# Side-chain replacements in a nanobody against a SPOR domain-containing protein

The target was a SPOR domain-containing protein from Acetobacteraceae.

Target sequence: TLAALPAAAAPPSPVRSTGGVVVQLGALDSESGARSEWDRLARRAPEALQGRTPQVLRFERDGYPTMWRLRTGGFDSRDSASSFCDTIKSRGGACAVIGG

Starting nanobody, numbered sequentially along its chain: QVQLVESGGGSVQAGGSLRLSCAASGQTSSVYYYGWFRQAPGKEREGVAALYLRDGTTYYADSVKGRFTVSLDNAKNTVYLQMNSLKPEDTALYYCAASLSDFPLWYDADLYTYWGQGTQVTVSA

The predicted pose of the binder on its target:
């Protein structure tokens, strides 16, 4: 976990749990766009996405359009997530490791 | 690893100005974005401004556009947030953050790997 002082506003977390390492593959302006991006990546990097499932997460902030974050998990470590991201990037995709 | 240390917070009357500094050290060549976030008591952390290092593009929340300016001094590896025309609603704990992702959602705190401890800004009416 990450935590700080008595103020509730301290950077609260990176609260880490087992299996908390995920990657973000995109942020699309529609749910269907995020699902289409998963399909595109599956065609470009089938070996990387085999057996993995998409997580499509609505992301709302006041003053910004709603976005859908495309993520996938199941990584044992930050190193394995980083290797996955290297593969995705080599196939023309975006990828960021989150957590760890 | 990237270390970030904020300074420059304080108390000011409405209409005043402050400049926040964020000294970055470590493997800073891997950073794609420096971002400023803030959190007021009882509210979620929100993105304030960001600087994309590859082309110098700056991003601002609508609530601060025209009043705040983010910049970088490459020689000092220091990111600044110039805050002008401050309002009481700008009162918050301000954080500097660094993202190692070349990913365009600048206000998504989850994309920022390294964070400072925060510096308090208090704006009195």
């Amino acid at each position: 976990t990450l935590a700080a002082l008595p103020a509730a506003a301290a950077p609260p977390s990176p609260v880490r749990s087992t299996g908390g390492v995920v990657v973000q593959l995109g942020a699309l302006d529609s749910e269907s766009g995020a699902r289409s991006e998963w399909d595109r990546l599956a065609r470009r990097a089938p070996e990387a996405l085999q057996g993995r499932t998409p997580q499509v997460l609505r992301f709302e902030r006041d003053g910004y359009p709603t976005m859908w974050r495309l993520r996938t998990g199941g990584f044992d470590s930050r190193d394995s997530a980083s290797s996955f991201c290297d593969t995705i990037k080599s196939r023309g995709g975006a990828c960021a490791v989150i957590g760890g | 690893q990237v270390q970030l240390v904020e300074s420059g917070g304080g108390s000011v009357q409405a209409g005043g100005s402050l400049r926040l500094s964020c000294a970055a050290s470590g493997q800073t060549s891997s950073v794609y974005y420096y971002g400023w976030f803030r959190q007021a008591p009882g509210k979620e952390r929100e993105g304030v401004a960001a600087l994309y290092l590859r082309d110098g593009t700056t991003y601002y929340a609508d609530s601060v556009k025209g009043r705040f300016t983010v910049s970088l001094d490459n020689a000092k590896n220091t990111v600044y947030l110039q805050m002008n025309s401050l309002k009481p609603e700008d009162t918050a704990l301000y954080y500097c953050a660094a993202s190692l992702s070349d990913f365009p959602l600048w206000y998504d705190a989850d994309l920022y790997t390294y964070w400072g401890q925060g510096t308090q800004v208090t704006v009195s009416a």

None of these binders was made or assayed, so every structure and outcome is a prediction.

## CDR3 along the target's strands

The first trial made the replacement D110E in CDR3, where Asp110 formed salt bridges with target Arg69 and Arg71 and rested against Ile98. The variant ranked better and became the current lead. Glu110 kept the bridges but left Ile98, while binder Leu105 gained contact with target Met67. The longer acid may have reached the arginines more comfortably.

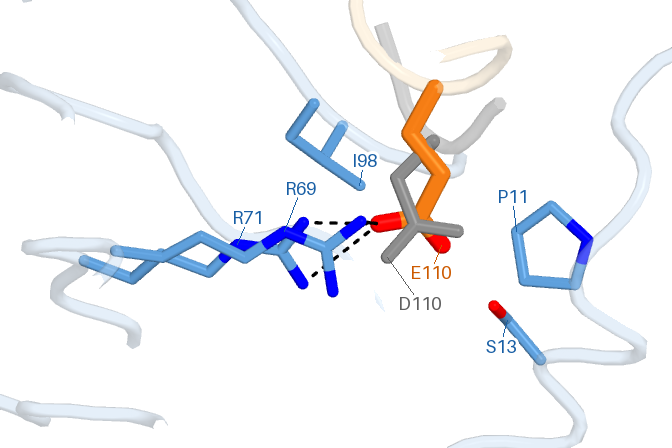
D110E near target Arg69, Arg71 and Ile98, with the old side chain gray, the new one orange and the target's residues blue. Dashes in these pictures mark polar contacts in a single prediction; some don't hold up in repeat predictions, and the text doesn't count them.

Trial 2 combined F103S and D108Y. Phe103 lay across target Gln24 to Gly26 and Ala94 to Ala96, while Asp108 touched target Phe59 and paired with Arg69. This design ranked far worse. It could not be placed reliably on the target, plausibly because a broad ring and a salt bridge were removed together.

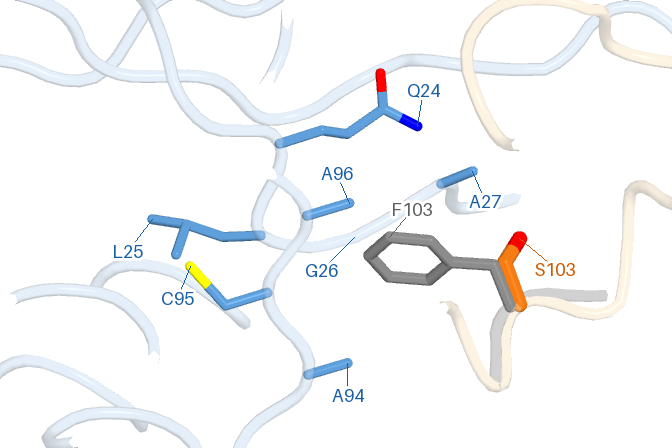
F103S overlaid on the earlier pose, with target Gln24 to Ala27 and Ala94 to Ala96.

In trial 3, D102P and A109E changed CDR3 residues that had no lasting contact with the target. The pair was expected to help and was carried forward. Pro102 grazed target Ala94, and Glu109 found no stable partner. In a shifted pose, binder Phe103 reached target Ala27, and the backbone of binder Tyr107 hydrogen-bonded to target Arg61. Proline may have stiffened the loop, but neither replacement was tried alone.

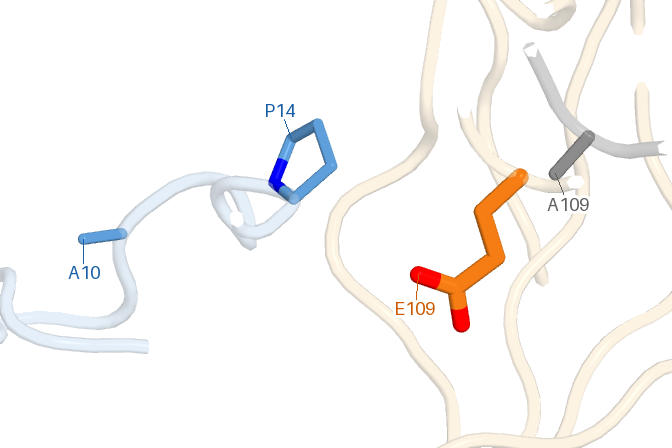
A109E with target Ala10 and Pro14.

## The aromatic contacts of CDR3

Trial 4 introduced W106Y and Y107M. Both original rings leaned on target Tyr64, and Tyr107 also met target Phe59 and Arg61. The result ranked far worse than the current lead. The binder moved, and its residues 104 to 107 all engaged Tyr64, but Met107 lacked the Phe59 and Arg61 contacts. A flexible chain may have been unable to span the surface that a ring covered.

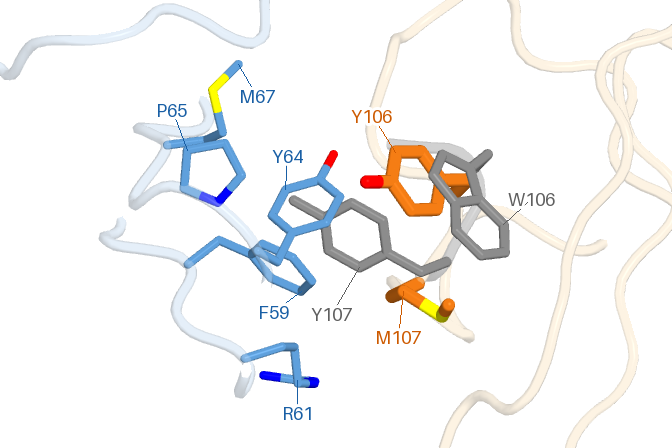
W106Y and Y107M beside target Phe59, Arg61 and Tyr64.

Y107F and E109W followed in trial 5, removing the hydroxyl from the ring against target Phe59, Arg61 and Tyr64 and enlarging the unpartnered Glu109. Together they were expected to hurt greatly. No dependable pose emerged, so the lost hydroxyl, lost charge and added bulk all remained possible causes.

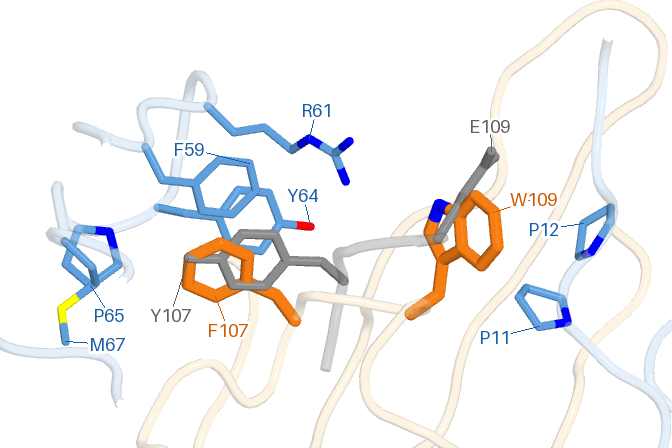
Y107F and E109W with target Pro11, Pro12, Phe59, Arg61 and Tyr64.

Trial 6 paired F103L with P104V. Phe103 covered target Gln24 to Ala27 and Ala94 to Ala96, whereas Pro104 only brushed Ala27. The variant ranked far worse. Leu103 held no consistent contact, and Val104 still only brushed Ala27. The altered pose brought binder Leu111 onto target Gln24 but broke the hydrogen bond to target Arg61. Losing the ring, the proline's rigidity or both probably unseated the loop.

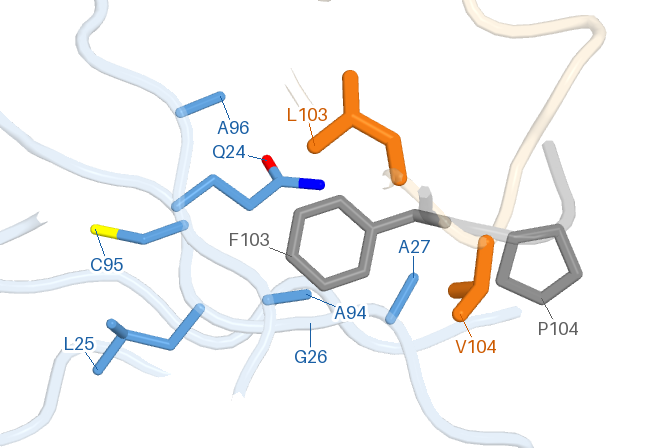
F103L and P104V with target Gln24 to Ala27 and Ala94 to Ala96.

In trial 7, F103I replaced the same ring, and L111I changed a residue in faint contact with target Gln24 and Ile98. A far worse ranking followed, with no trustworthy model of the complex. Isoleucine branches close to the backbone and may have been a poor substitute for a flat ring.

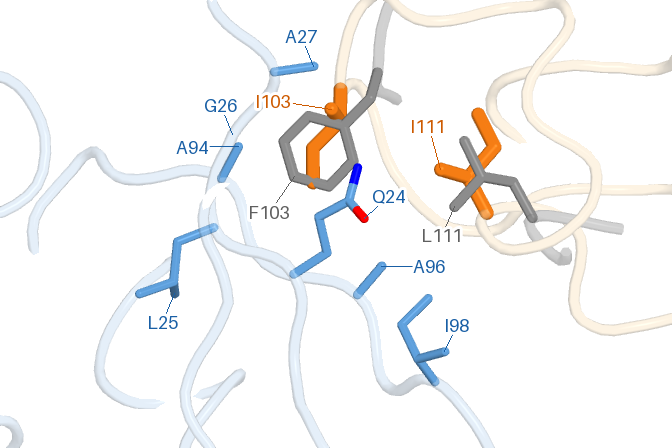
F103I and L111I near target Gln24, Gly26, Ala94 and Ile98.

Trial 8 tested F103L alone, on the target patch around Gly26 and Ala94. It too ranked far worse. Leu103 retained only target Gln24 and Ala94, the binder shifted, and its Tyr107 lost the hydrogen bond to target Arg61. Hydrophobicity alone seemed insufficient: glycine and alanine leave a shallow surface with exposed backbone, which a flat ring can cover well.

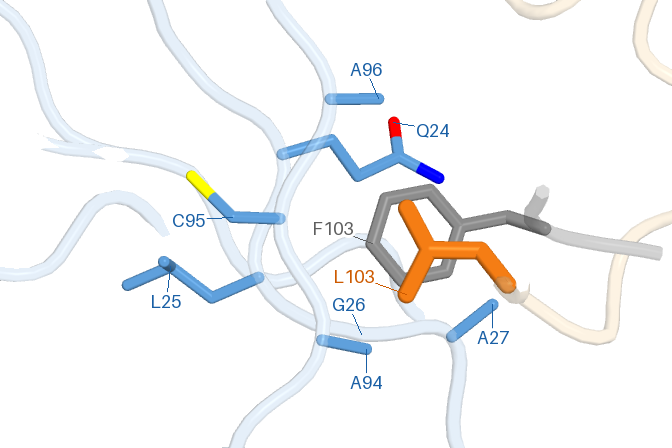
F103L facing target Gln24 to Ala27 and Ala94 to Ala96.

Trial 9 combined F103L with Y107F, altering both the ring on that patch and the ring against target Phe59, Arg61 and Tyr64. The combination was expected to hurt badly, and its placement was uncertain. The leucine could account for this, so little was learned about the tyrosine's hydroxyl.

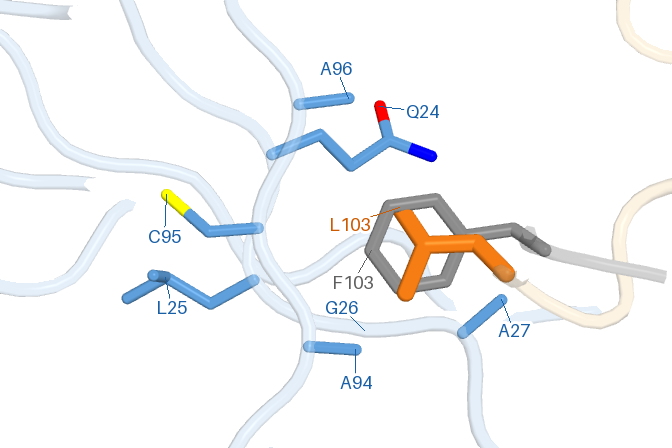
F103L among target residues including Leu25, Gly26 and Cys95.

## The arginine pair and the surfaces around it

Trial 10 made S101D and D108A. Ser101 skimmed target Ala96, and Asp108 contacted target Phe59 while bridging to Arg69. The design ranked far worse and had no reliable pose. Alanine cannot form a salt bridge, and a new charge beside the nonpolar Ala96 may have added to the cost.

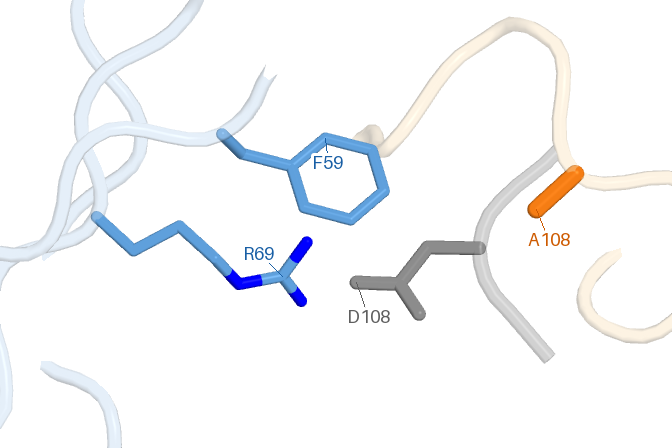
D108A with target Phe59 and Arg69.

E110Y, in trial 11, replaced the acid that paired with target Arg69 and Arg71. This single replacement was expected to hurt severely. The binder's position became uncertain, suggesting that a bulky neutral ring could not stand in for a carboxylate beside these positive charges.

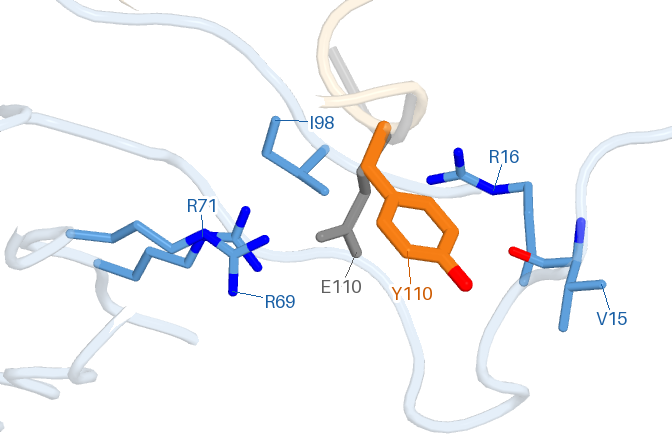
E110Y overlaid on the earlier pose, near target Arg69, Arg71 and Ile98.

Trial 12 used F103I and Y107L, exchanging the rings against target Gly26 and Tyr64 for aliphatic chains. It ranked far worse than the current lead. In a changed pose, Leu107 still met target Phe59, Arg61 and Tyr64, and binder Leu111 settled on target Gln24. Ile103 touched only target Gln24, Gly26 and Ala27, so its reduced coverage was a likely contributor.

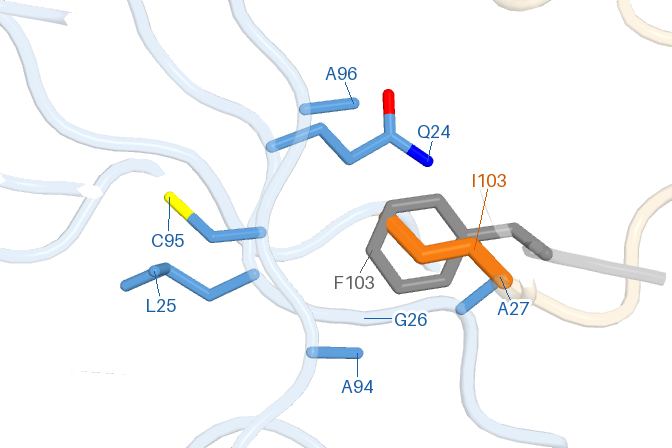
F103I with target Gln24 to Ala27 and Ala94 to Ala96.

Trial 13 brought P102L, at the proline grazing target Ala94, and Y107R, at the ring against target Phe59, Arg61 and Tyr64. These ranked far worse, without a convincing pose. Arg107 might have been repelled by Arg61, and removing the proline might have loosened the loop.

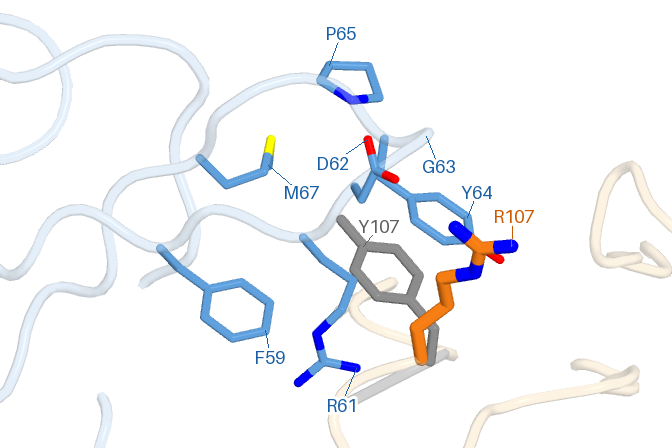
Y107R overlaid on the earlier pose, beside target Phe59, Arg61 and Tyr64.

In trial 14, P104N changed the proline brushing target Ala27, and E110D shortened the acid at target Arg69 and Arg71. The pair was expected to hurt substantially. Asn104 lightly touched target Met67, and Asp110 kept the bridges and regained target Ile98. The pose moved, bringing binder Gly47 and Ala61 to target Tyr64, while binder Tyr107 traded its hydrogen bond with target Arg61 for one with the Pro65 backbone. The first trial suggested that the shorter acid explained some of the loss.

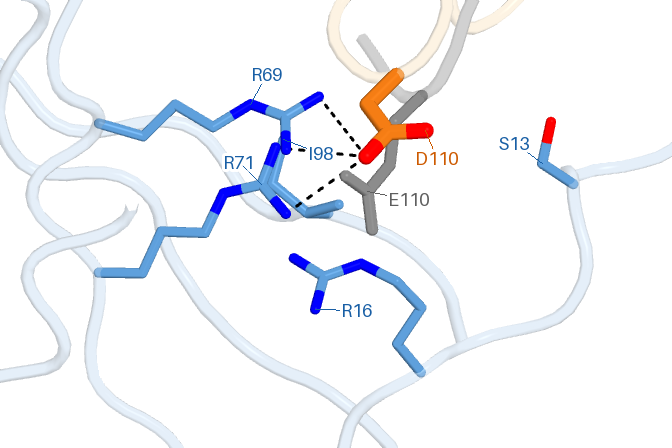
E110D near target Arg69, Arg71 and Ile98.

Trial 15 tried F103Y and E110Q, adding a hydroxyl to the ring over target Gly26 and neutralizing the partner of target Arg69 and Arg71. The ranking was far worse, and the complex could not be modelled with confidence. Burying a polar group or losing the salt bridges could each have been responsible.

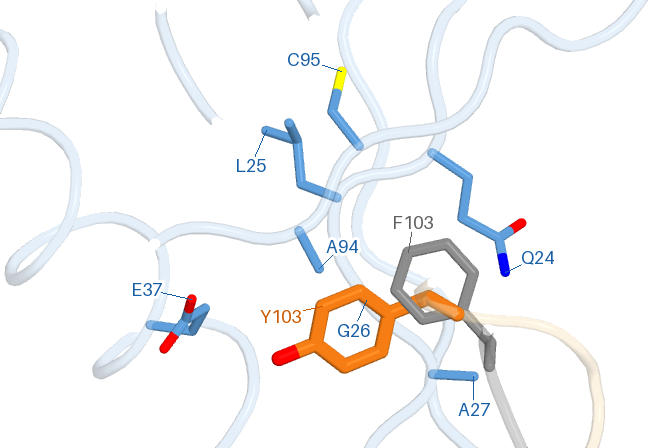
F103Y with target Gln24 to Ala27, Glu37, Ala94 and Cys95.

## The surfaces at target Met67 and Ala96

Trial 16 combined Y52N in CDR2 with L105Q in CDR3. Tyr52 had no persistent target contact, while Leu105 nestled against target Ala27, Phe59, Met67 and Arg69. The design ranked far better and became the current lead. After a shift in pose, Asn52 still had no regular partner, Gln105 kept only Met67, and binder Phe103 left Ala27. These reduced contacts did not explain the gain, and neither replacement could be credited alone.

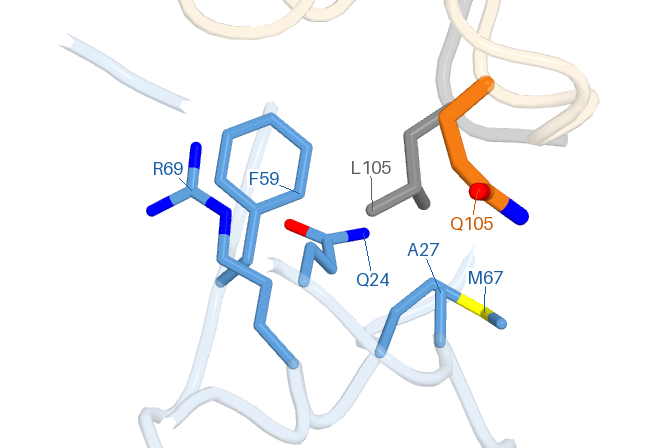
L105Q with target Gln24, Ala27, Phe59, Met67 and Arg69.

S101N and P102T made up trial 17. Ser101 lightly touched target Ala96, and Pro102 skimmed target Ala94 to Ala96. The variant ranked worse than the current lead. Asn101 pressed against Ala96, but Thr102 made no lasting contact, and the shifted binder lost the contact between its Gln105 and target Met67. Closer packing at one spot may have displaced the loop elsewhere.

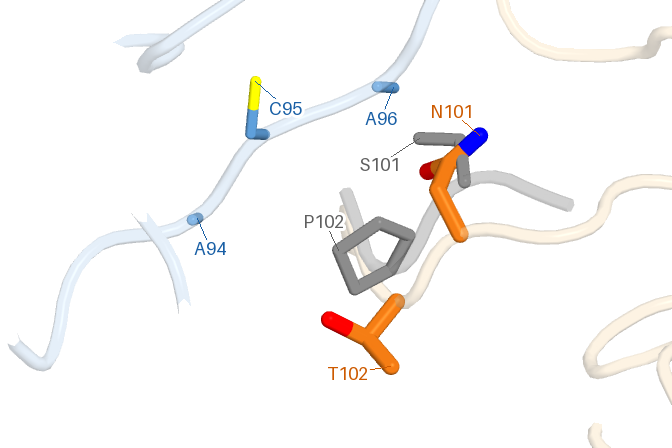
S101N and P102T beside target Ala94, Cys95 and Ala96.

Trial 18 isolated S101N, at the serine just touching target Ala96. Alone, it ranked far worse. Asn101 again sat against Ala96 and the pose moved, so there was probably little room for a larger residue. By comparison, P102T appeared to have softened the penalty.

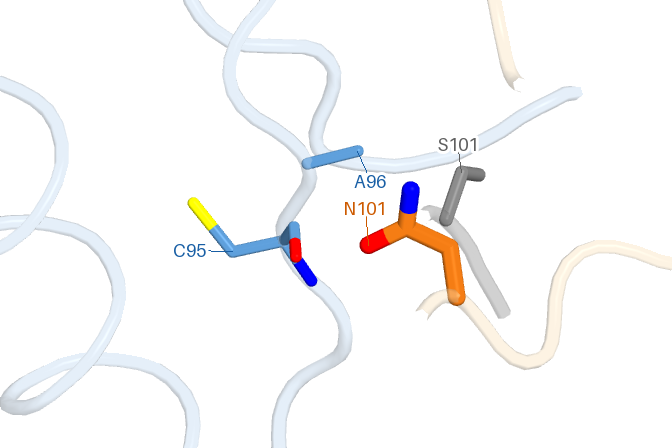
S101N with target Cys95 and Ala96.

Trial 19 joined S101N to T113S, changing CDR3 residues in marginal contact with target Ala96 and Arg78, respectively. This was expected to hurt greatly as well. Asn101 rested on Ala96, Ser113 had no regular contact, and a shift let binder Glu109 form a salt bridge with target Arg61. That bridge apparently did not offset the asparagine.

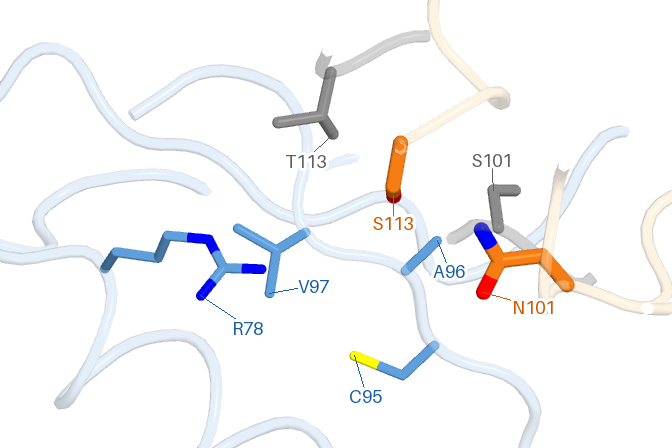
S101N and T113S with target Arg78 and Cys95 to Val97.

## The whole interface

The best design came from trial 16 and carried Y52N, D102P, L105Q, A109E and D110E. It ranked far better than the starting nanobody, and its interface was predicted with confidence.

Final sequence: QVQLVESGGGSVQAGGSLRLSCAASGQTSSVYYYGWFRQAPGKEREGVAALNLRDGTTYYADSVKGRFTVSLDNAKNTVYLQMNSLKPEDTALYYCAASLSPFPQWYDEELYTYWGQGTQVTVSA

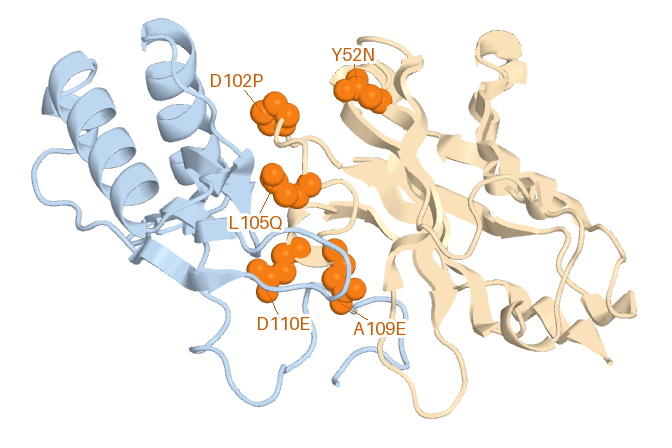
The final complex, with the target pale blue, the binder pale orange and the side chains changed from the start as orange spheres.

The predictions favored an interface carried by rings and acids in CDR3. Binder Phe103 covered target Gln24 to Gly26 and Ala94 to Ala96, while binder Trp106 and Tyr107 met target Tyr64, with Tyr107 also engaging target Phe59 and Arg61. Binder Asp108 paired with target Arg69, and glutamate was preferred to aspartate at binder position 110, opposite target Arg69 and Arg71. A small serine suited binder position 101. Pro102 with Glu109, and Asn52 with Gln105, were supported only as pairs.

The predictions disfavored leucine at binder position 103, tyrosine at 110 and asparagine at 101, each tried alone. Every other design that replaced Phe103, Pro104, Trp106, Tyr107 or Asp108 also ranked far worse, though always with a second replacement present. Overall, they favored keeping the flat rings and negative charges and avoiding extra bulk beside target Ala96.